Nanobody variants against a PRC-barrel protein

The surface this nanobody covers is a patchwork of helices, loops and a little strand on a PRC-barrel domain-containing protein from Sphingomonadaceae. Leucine, isoleucine and tyrosine side chains lie there among charged groups and exposed backbone. All structures and binding effects described here are predictions, and none was measured.

Target sequence: MSDHQPSGSPAAETNLLVASNRIDGTKVTGRDGDSIGSVHSLMIDKRTGRSMYAVLSLGGFLGLGKSYYPLPFELLSFDPITDSYSVTIDRRLLEGGPSWANNPPEFDQAYADRVSSYYGSPKIDLSLT

Starting binder: EVQLVESGGGLVQPGGSLTLSCAASGFTFSSSIMAWYRQAPGKKRELVAGIASDGYTVYMDSVKGRFTISRDNAKNSVYLQMNSLRAEDTAVYYCAAPVFIPGSRPGLQEYWGQGTLVTVSS

Predicted starting complex, target first:
Amino acid sequence: MSDHQPSGSPAAETNLLVASNRIDGTKVTGRDGDSIGSVHSLMIDKRTGRSMYAVLSLGGFLGLGKSYYPLPFELLSFDPITDSYSVTIDRRLLEGGPSWANNPPEFDQAYADRVSSYYGSPKIDLSLT
Amino acid sequence: EVQLVESGGGLVQPGGSLTLSCAASGFTFSSSIMAWYRQAPGKKRELVAGIASDGYTVYMDSVKGRFTISRDNAKNSVYLQMNSLRAEDTAVYYCAAPVFIPGSRPGLQEYWGQGTLVTVSS
């Protein structure tokens, strides 16, 4: 296999830093340490550079295929020893939240509000004014 | 100051019922997830039931059909109705909430009550 990392670039991941294009596939565990899925992507506020939501890919206990669950980034806790995130709340509560399987939503103000309201996180202002 | 105060635990015979209550203060209760956990001696703490702000509920398999979680946003309280109690339900029961704290690091803190003991024995 060939190494596709560009010459002169820093490593895409360190113990505490990851390049944004390498976050996909980072392991996610439940509170008991069992693997429940992985990070698919981050929703980053372009104005501040802050990660506002993580989109998780969960293999369904309730279903056979993957579904995608956006959640406030604060619900993830990183463990540098295992190089993985754990989720602060039970998987079953995540499964009740906003999600999609095949048709990703427009991540507009209404959708962001729905995600934030489900988890009780502060709302993000997505207006262009 | 976030506080969670459980009440309603006690000694009950098998087949009996109890209602646990958790009074919450110091955060926006109506928009938060609330949960009941329990821990028996020598066992890991485990989720018993959870309720999201929109009323979505979850239960561990062994309590489905016997336990009911509910919330009253006007009273900032969450309840666990426990029916058909069994000896294996004996545990300390904890109320818990993940609370977002503006300006804090970390921006989320999980709060727990001190627990209420439920003993099911003949």

Residues are numbered sequentially along each chain, rather than by an antibody scheme. Of the binder's three variable loops, CDR1 and CDR2 initially cover target Arg92, Leu93, Gly96 and Ser117 to Gly120, while CDR3 reaches target Arg31, Glu74, Leu75, Thr88 and Ile89. Each mutant is built on and compared with the baseline, the best design so far.

1. What happens with F100Y and E110D, both in CDR3? Result: The mutant outperforms the starting design in silico and becomes the baseline. Binder Tyr100 keeps most of the phenylalanine's packing and adds a hydrogen bond to target Glu74. The shorter Asp110 preserves the salt bridge to target Arg31 and also rests against target Thr88. A hydroxyl suits the neighboring carboxylate, but either change could account for the gain.

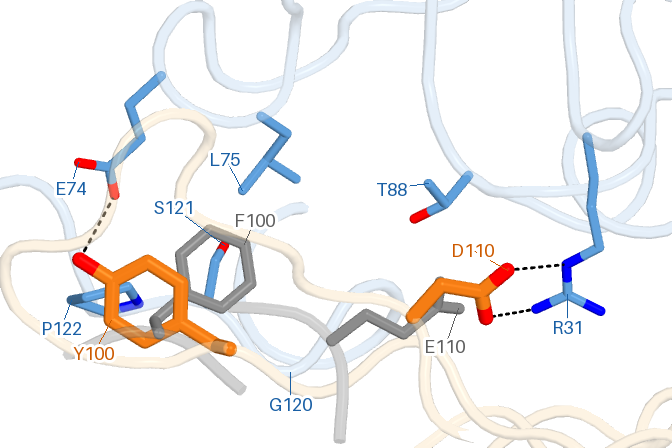
F100Y and E110D, with old side chains gray, new ones orange and target residues, including Arg31, Glu74 and Thr88, blue. Throughout, dashed lines are the polar contacts of just the one model drawn; the description keeps to bonds found in a majority of the models.

2. How does CDR3 respond to Y100F with P106A? Result: The calculation disfavors the pair, and the baseline stays. Without its hydroxyl, the binder's ring still packs but cannot hydrogen-bond to target Glu74. Binder Ala106 gives up the proline's contact with target Ser77, and neighboring Gly107 loses its backbone hydrogen bond to target Glu74. The missing hydroxyl and a looser loop may both contribute.

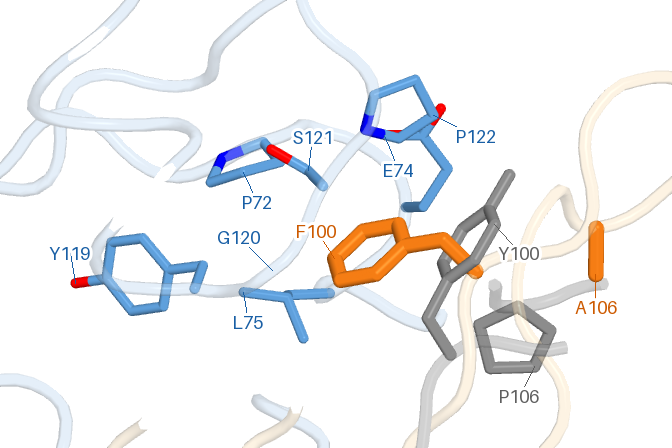
Y100F and P106A beside target Pro72, Glu74 and Leu75.

3. What follows from L108V and D110E in CDR3? Result: This mutant is predicted to bind more weakly and is set aside. Binder Leu108 spans target Leu75 and Ile89, whereas the shorter valine meets Glu74 and Leu75. Binder Glu110 retains the salt bridge to target Arg31 but leaves Thr88, and binder Tyr100 loses its hydrogen bond. The cost cannot be assigned to one change.

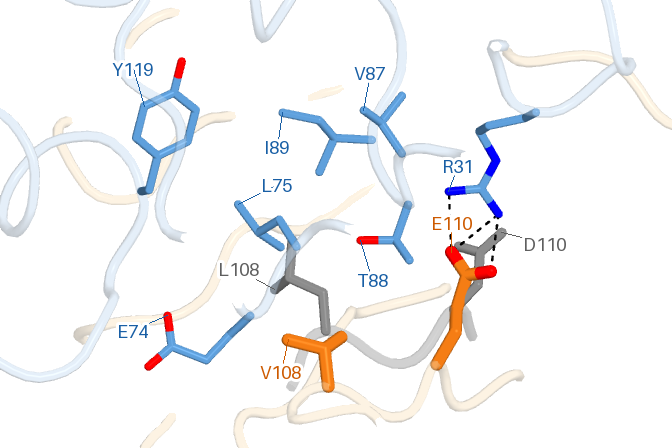
L108V and D110E with target Arg31, Leu75, Thr88 and Ile89.

4. Does Y56F in CDR2 make a difference? Result: The calculation finds it about level with the baseline, which keeps Tyr56. Either ring lies against target Gly96, suggesting that the hydroxyl adds little. The hydrogen bond from binder framework Tyr37 to target Asp90 disappears without evident cost.

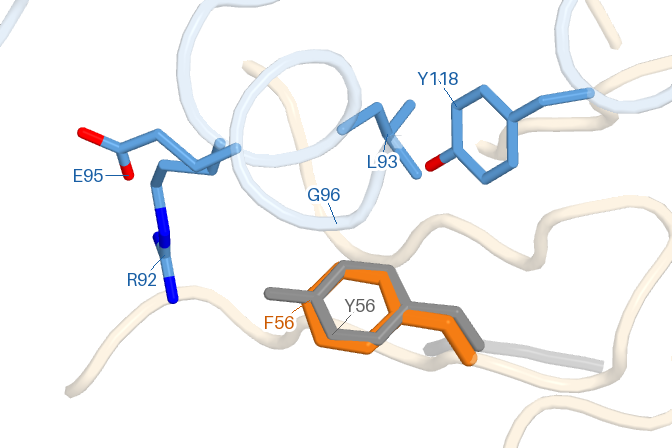
Y56F near target Gly96 and Tyr118.

5. How do I33Y in CDR1 and D110L in CDR3 fare? Result: They underperform badly in silico and are dropped. In the baseline, binder Ile33 nestles among target Ile89, Leu93 and Tyr118, and binder Asp110 pairs with target Arg31. Tyrosine may crowd the first site, and leucine cannot form a salt bridge at the second. The mutant cannot be placed reliably on the target, so these remain inferences.

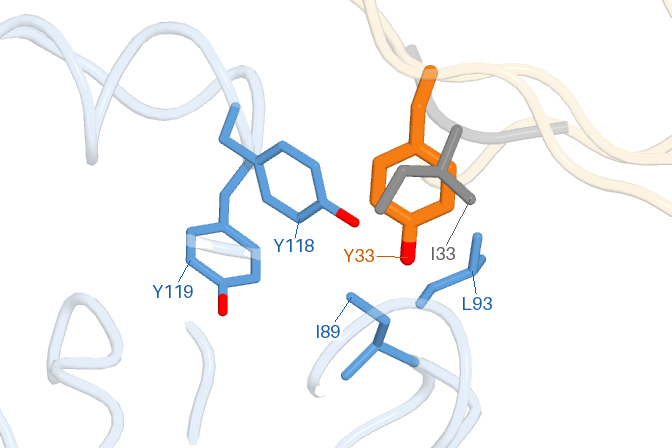
I33Y among target Ile89, Leu93, Tyr118 and Tyr119.

6. What do P106S and L108Y do in CDR3? Result: Predicted binding is much weaker, so the baseline stands. Binder Ser106 finds no lasting partner where proline met target Ser77. Binder Tyr108 leaves target Ile89 but hydrogen-bonds to the backbone of target Tyr119 and Ser121, while binder Tyr100 comes away from target Leu75. Losing proline's rigidity may outweigh the new bonds, though this pair does not separate the effects.

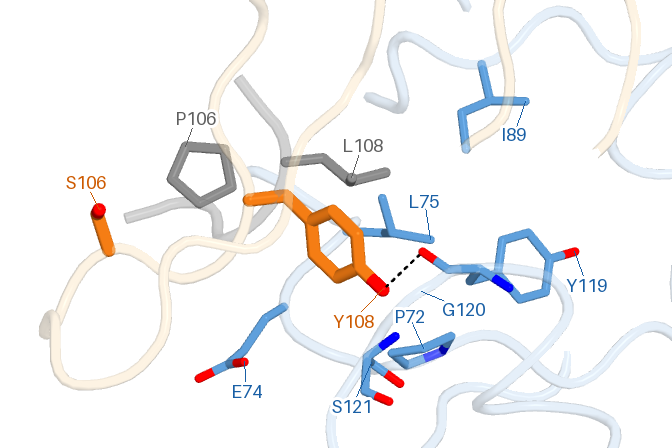
P106S and L108Y with target Glu74, Leu75, Tyr119 and Ser121.

7. What about P106T with D110N, also in CDR3? Result: The pair is strongly disfavored by the calculation, and neither change is kept. No dependable model of the complex emerges. Threonine replaces the rigid ring that sat on target Ser77, and asparagine removes the charge facing target Arg31. Either could unsettle the loop.

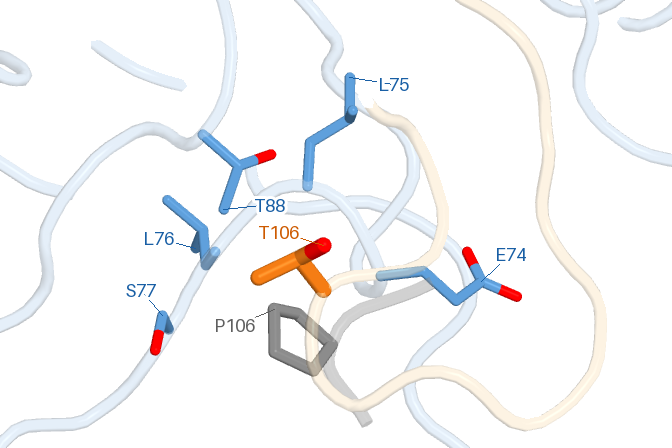
P106T near target Glu74, Leu76 and Ser77.

8. How does the binder take S31F in CDR1 and Y100G in CDR3? Result: It falls far behind the baseline in silico, and both changes are discarded. Binder Ser31 only grazes the target near Gly120, whereas binder Tyr100 bonds to target Glu74 and covers Leu75, Ser121 and Pro122. Removing that ring is a plausible cause, but the mutant's placement is uncertain and the bulk of binder Phe31 may also matter.

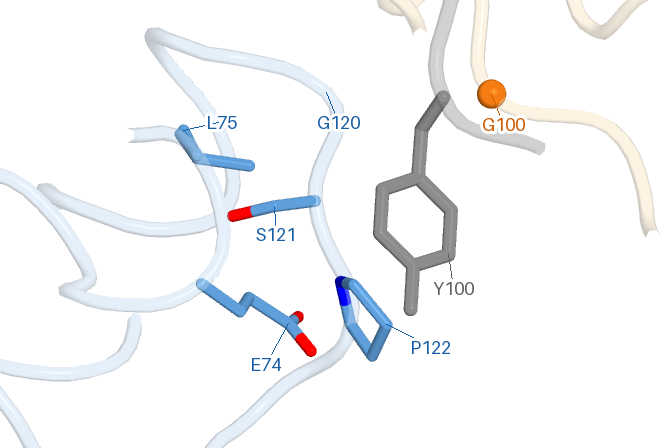
Y100G laid onto the baseline's pose, with target Glu74, Leu75, Ser121 and Pro122.

9. What is the effect of P106F and L108I in CDR3? Result: The mutant is predicted to bind far more weakly and is not kept. Binder Phe106 contacts target Phe73 instead of Ser77, and binder Ile108 trades target Ile89 for Glu74. Binder Tyr100 loses both its bond to target Glu74 and its contact with Leu75. Hydrophobicity alone seems insufficient here, and loop shape probably counts too.

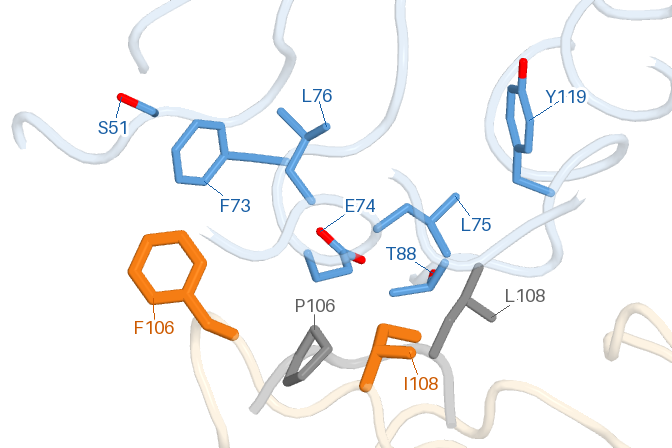
P106F and L108I beside target Phe73, Glu74 and Leu75.

10. Where do I33F in CDR1 and G107I in CDR3 lead? Result: The mutant underperforms in silico, leaving the baseline unchanged. Binder Phe33 holds target Leu93 and Tyr118 but loses Ile89, and binder Ile107 lacks the glycine's backbone hydrogen bond to target Glu74. The binder shifts, taking its framework Tyr37 off target Arg31 and its Leu47 off target Asp90. Extra bulk at either site may force the move.

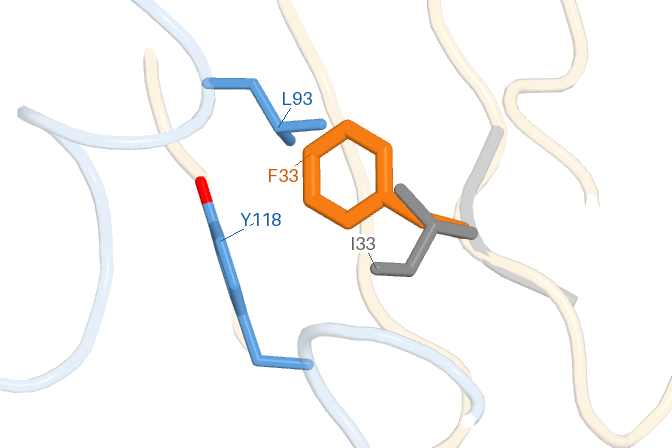
I33F with target Leu93 and Tyr118, the old binder laid onto the new pose.

11. What does P98W do in CDR3? Result: It is favored by the calculation and joins the baseline. Like the proline, binder Trp98 lies against target Thr88 and Ile89, but it also hydrogen-bonds to the side chain and backbone of that threonine. A broad residue able to make polar contacts appears to suit this spot, even though binder Tyr37 loses its links to target Arg31 and Asp90. As the only change, P98W earns the credit.

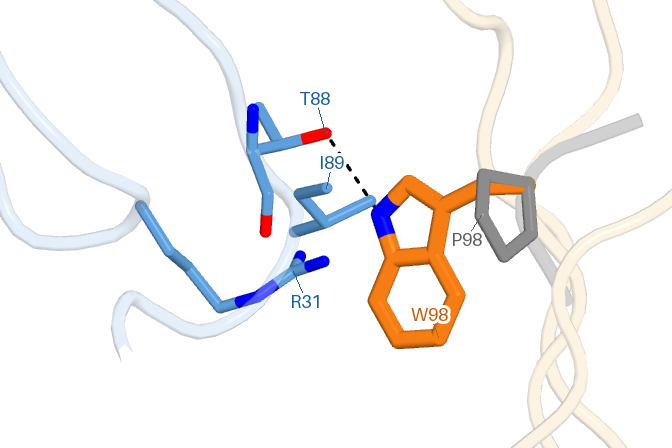
P98W beside target Arg31, Thr88 and Ile89.

12. How do A52E in CDR2 and G107L in CDR3 compare with the baseline? Result: They underperform by a wide margin in silico and are rejected. Binder Ala52 sits against target Tyr118, where a larger, charged side chain may fit poorly. Leucine may also hinder the backbone geometry that lets binder Gly107 bond to target Glu74. The modelled complex is too uncertain to confirm either idea.

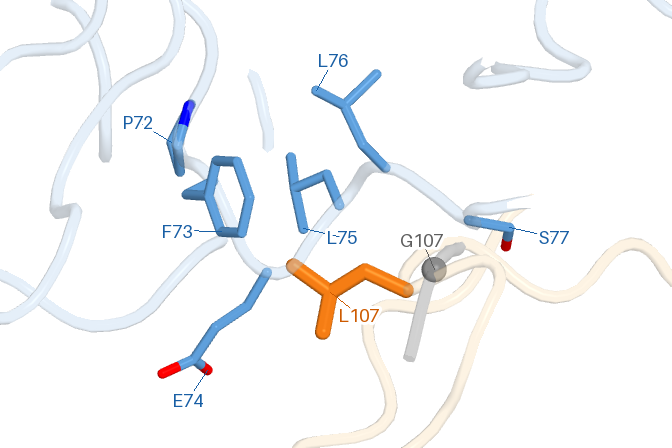
G107L laid onto the baseline's pose, alongside target Pro72 to Ser77.

13. What comes of Y56G in CDR2 with P106A in CDR3? Result: Weaker binding is predicted, and the baseline holds. Binder Gly56 has no ring to lay on target Gly96 and Tyr118. Binder Ala106 loses the proline's backbone hydrogen bond to target Ser77, and the backbone bond between binder Leu108 and target Leu75 also goes. New hydrogen bonds to target Thr88 and Asp90 apparently fail to compensate.

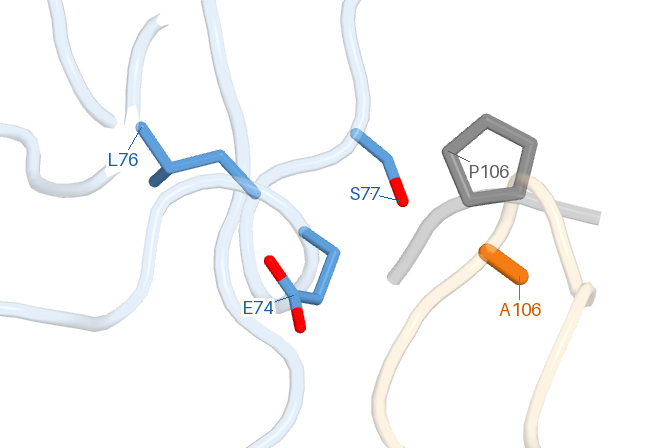
P106A near target Glu74, Leu76 and Ser77.

14. How does CDR3 handle G107Y and D110Q? Result: The calculation heavily disfavors this mutant, so it goes no further. Binder Tyr107 leans on target Glu74 without the glycine's backbone bond, and binder Gln110 offers target Arg31 a neutral hydrogen bond in place of a salt bridge. Binder Pro106 also loses its bond to target Ser77. Touching the same partners seems a poor substitute for the original charge and backbone pairing.

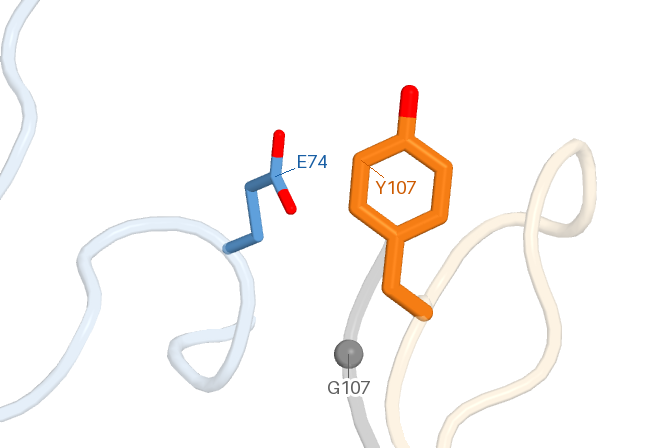
G107Y with target Glu74, the old binder laid onto the new pose.

15. What happens when S53I in CDR2 accompanies W98V in CDR3? Result: The mutant is predicted to bind more weakly, and the baseline remains. Binder Ser53 bonds to the backbone of target Ser117 and Tyr118, which isoleucine merely brushes. Binder Val98 loses the tryptophan's bonds to target Thr88 and its packing against Ile89. Given mutant 11, removing tryptophan probably contributes, although isoleucine may add its own cost.

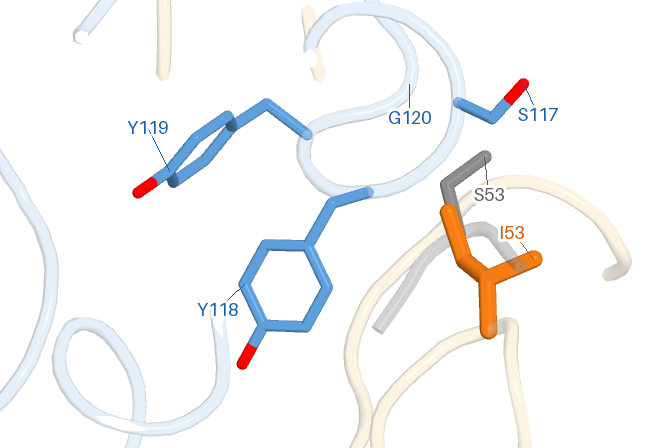
S53I beside target Ser117 to Gly120.

16. What do I51V and D54L bring to CDR2? Result: The pair is disfavored by the calculation and left behind. Binder position 51 hardly reaches target Leu93 with either side chain. Binder Leu54 still touches target Ser117 but lacks the aspartate's backbone bond to it and its contact with Tyr118. Binder Ser53 loses a backbone bond too, so aspartate may help shape this turn, though its effect is not isolated.

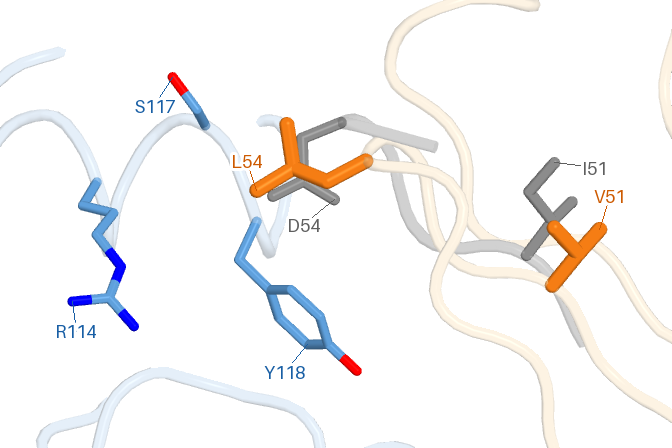
I51V and D54L with target Arg114, Ser117 and Tyr118.

17. How do S53A in CDR2 and L108Y in CDR3 fare together? Result: The mutant is predicted to bind more tightly and becomes the baseline. Binder Ala53 gives up the serine's bond to target Ser117 but keeps the backbone bond to Tyr118. Binder Tyr108 loses the leucine's backbone bond to target Leu75, yet packs against Glu74 and Leu75 and hydrogen-bonds to the backbone of target Tyr119. L108Y also appears in mutant 6, which lacks binder Pro106 and Trp98, so its surroundings may decide its value. Neither change is tested alone.

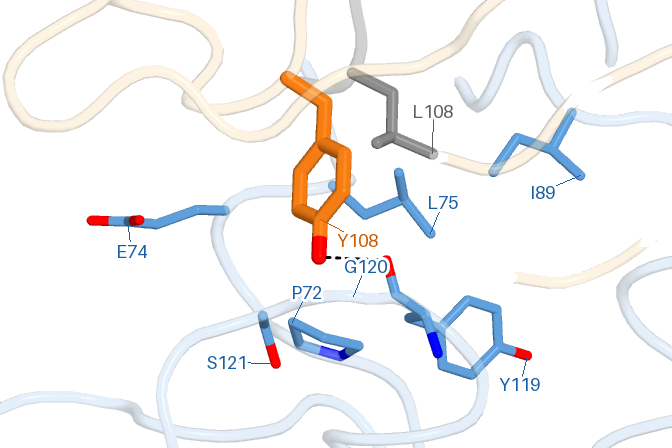
L108Y among target Glu74, Leu75 and Tyr119.

18. What does V58D do in CDR2? Result: It underperforms in silico, so valine stays. Binder Val58 rests on target Arg92 and Leu93, whereas aspartate only skims the arginine and forms no salt bridge. Binder Ile33 also loses target Leu93. Although binder Tyr59 gains a backbone bond to target Arg92, the site appears to prefer nonpolar packing to an opposite charge.

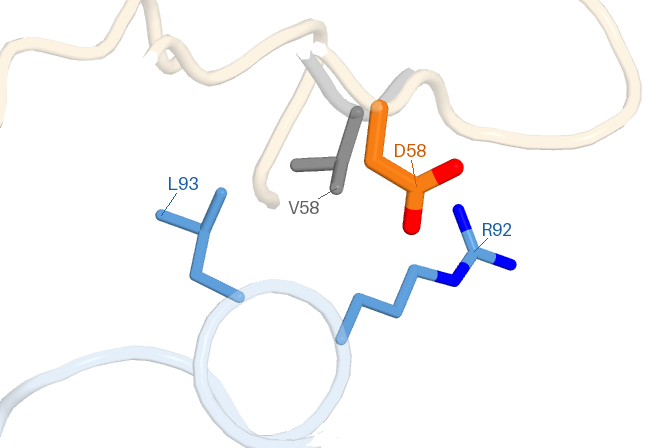
V58D beside target Arg92 and Leu93.

The best design overall is mutant 17, which far outperforms the start in silico. It carries S53A, P98W, F100Y, L108Y and E110D.

Final binder: EVQLVESGGGLVQPGGSLTLSCAASGFTFSSSIMAWYRQAPGKKRELVAGIAADGYTVYMDSVKGRFTISRDNAKNSVYLQMNSLRAEDTAVYYCAAWVYIPGSRPGYQDYWGQGTLVTVSS

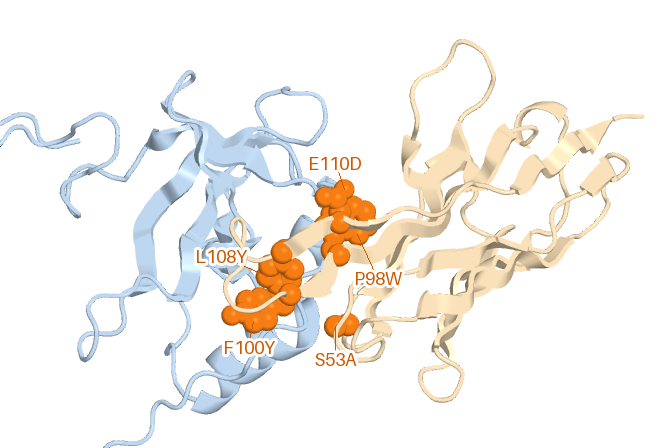
The final complex, with the target pale blue, the binder pale orange and side chains that differ from the start as orange spheres.

Against this target, the predictions favor CDR3 aromatics that both pack and hydrogen-bond: binder Trp98 at target Thr88 and Ile89, binder Tyr100 at target Glu74, and binder Tyr108 between target Leu75 and the Tyr119 backbone. Only the tryptophan's benefit is shown in isolation. The favored designs also keep binder Pro106 and Gly107, probably to fit the loop against target Ser77 and Glu74. They carry Asp110 too, although its earlier salt bridge to target Arg31 is not among the final model's contacts.

Across the other loops, the predictions favor compact nonpolar side chains at binder positions 33, 52 and 58, facing target Ile89, Leu93 and Tyr118. A small binder residue at 53 and Asp54 pair with the target backbone, and either tyrosine or phenylalanine serves at binder position 56.

The calculation argues against aspartate at binder position 58. With less certainty, because the changes come in pairs, it also disfavors enlarging binder positions 33, 52, 53 or 107, replacing Asp54 or Pro106, removing the rings at 56, 98 or 100, and neutralizing position 110.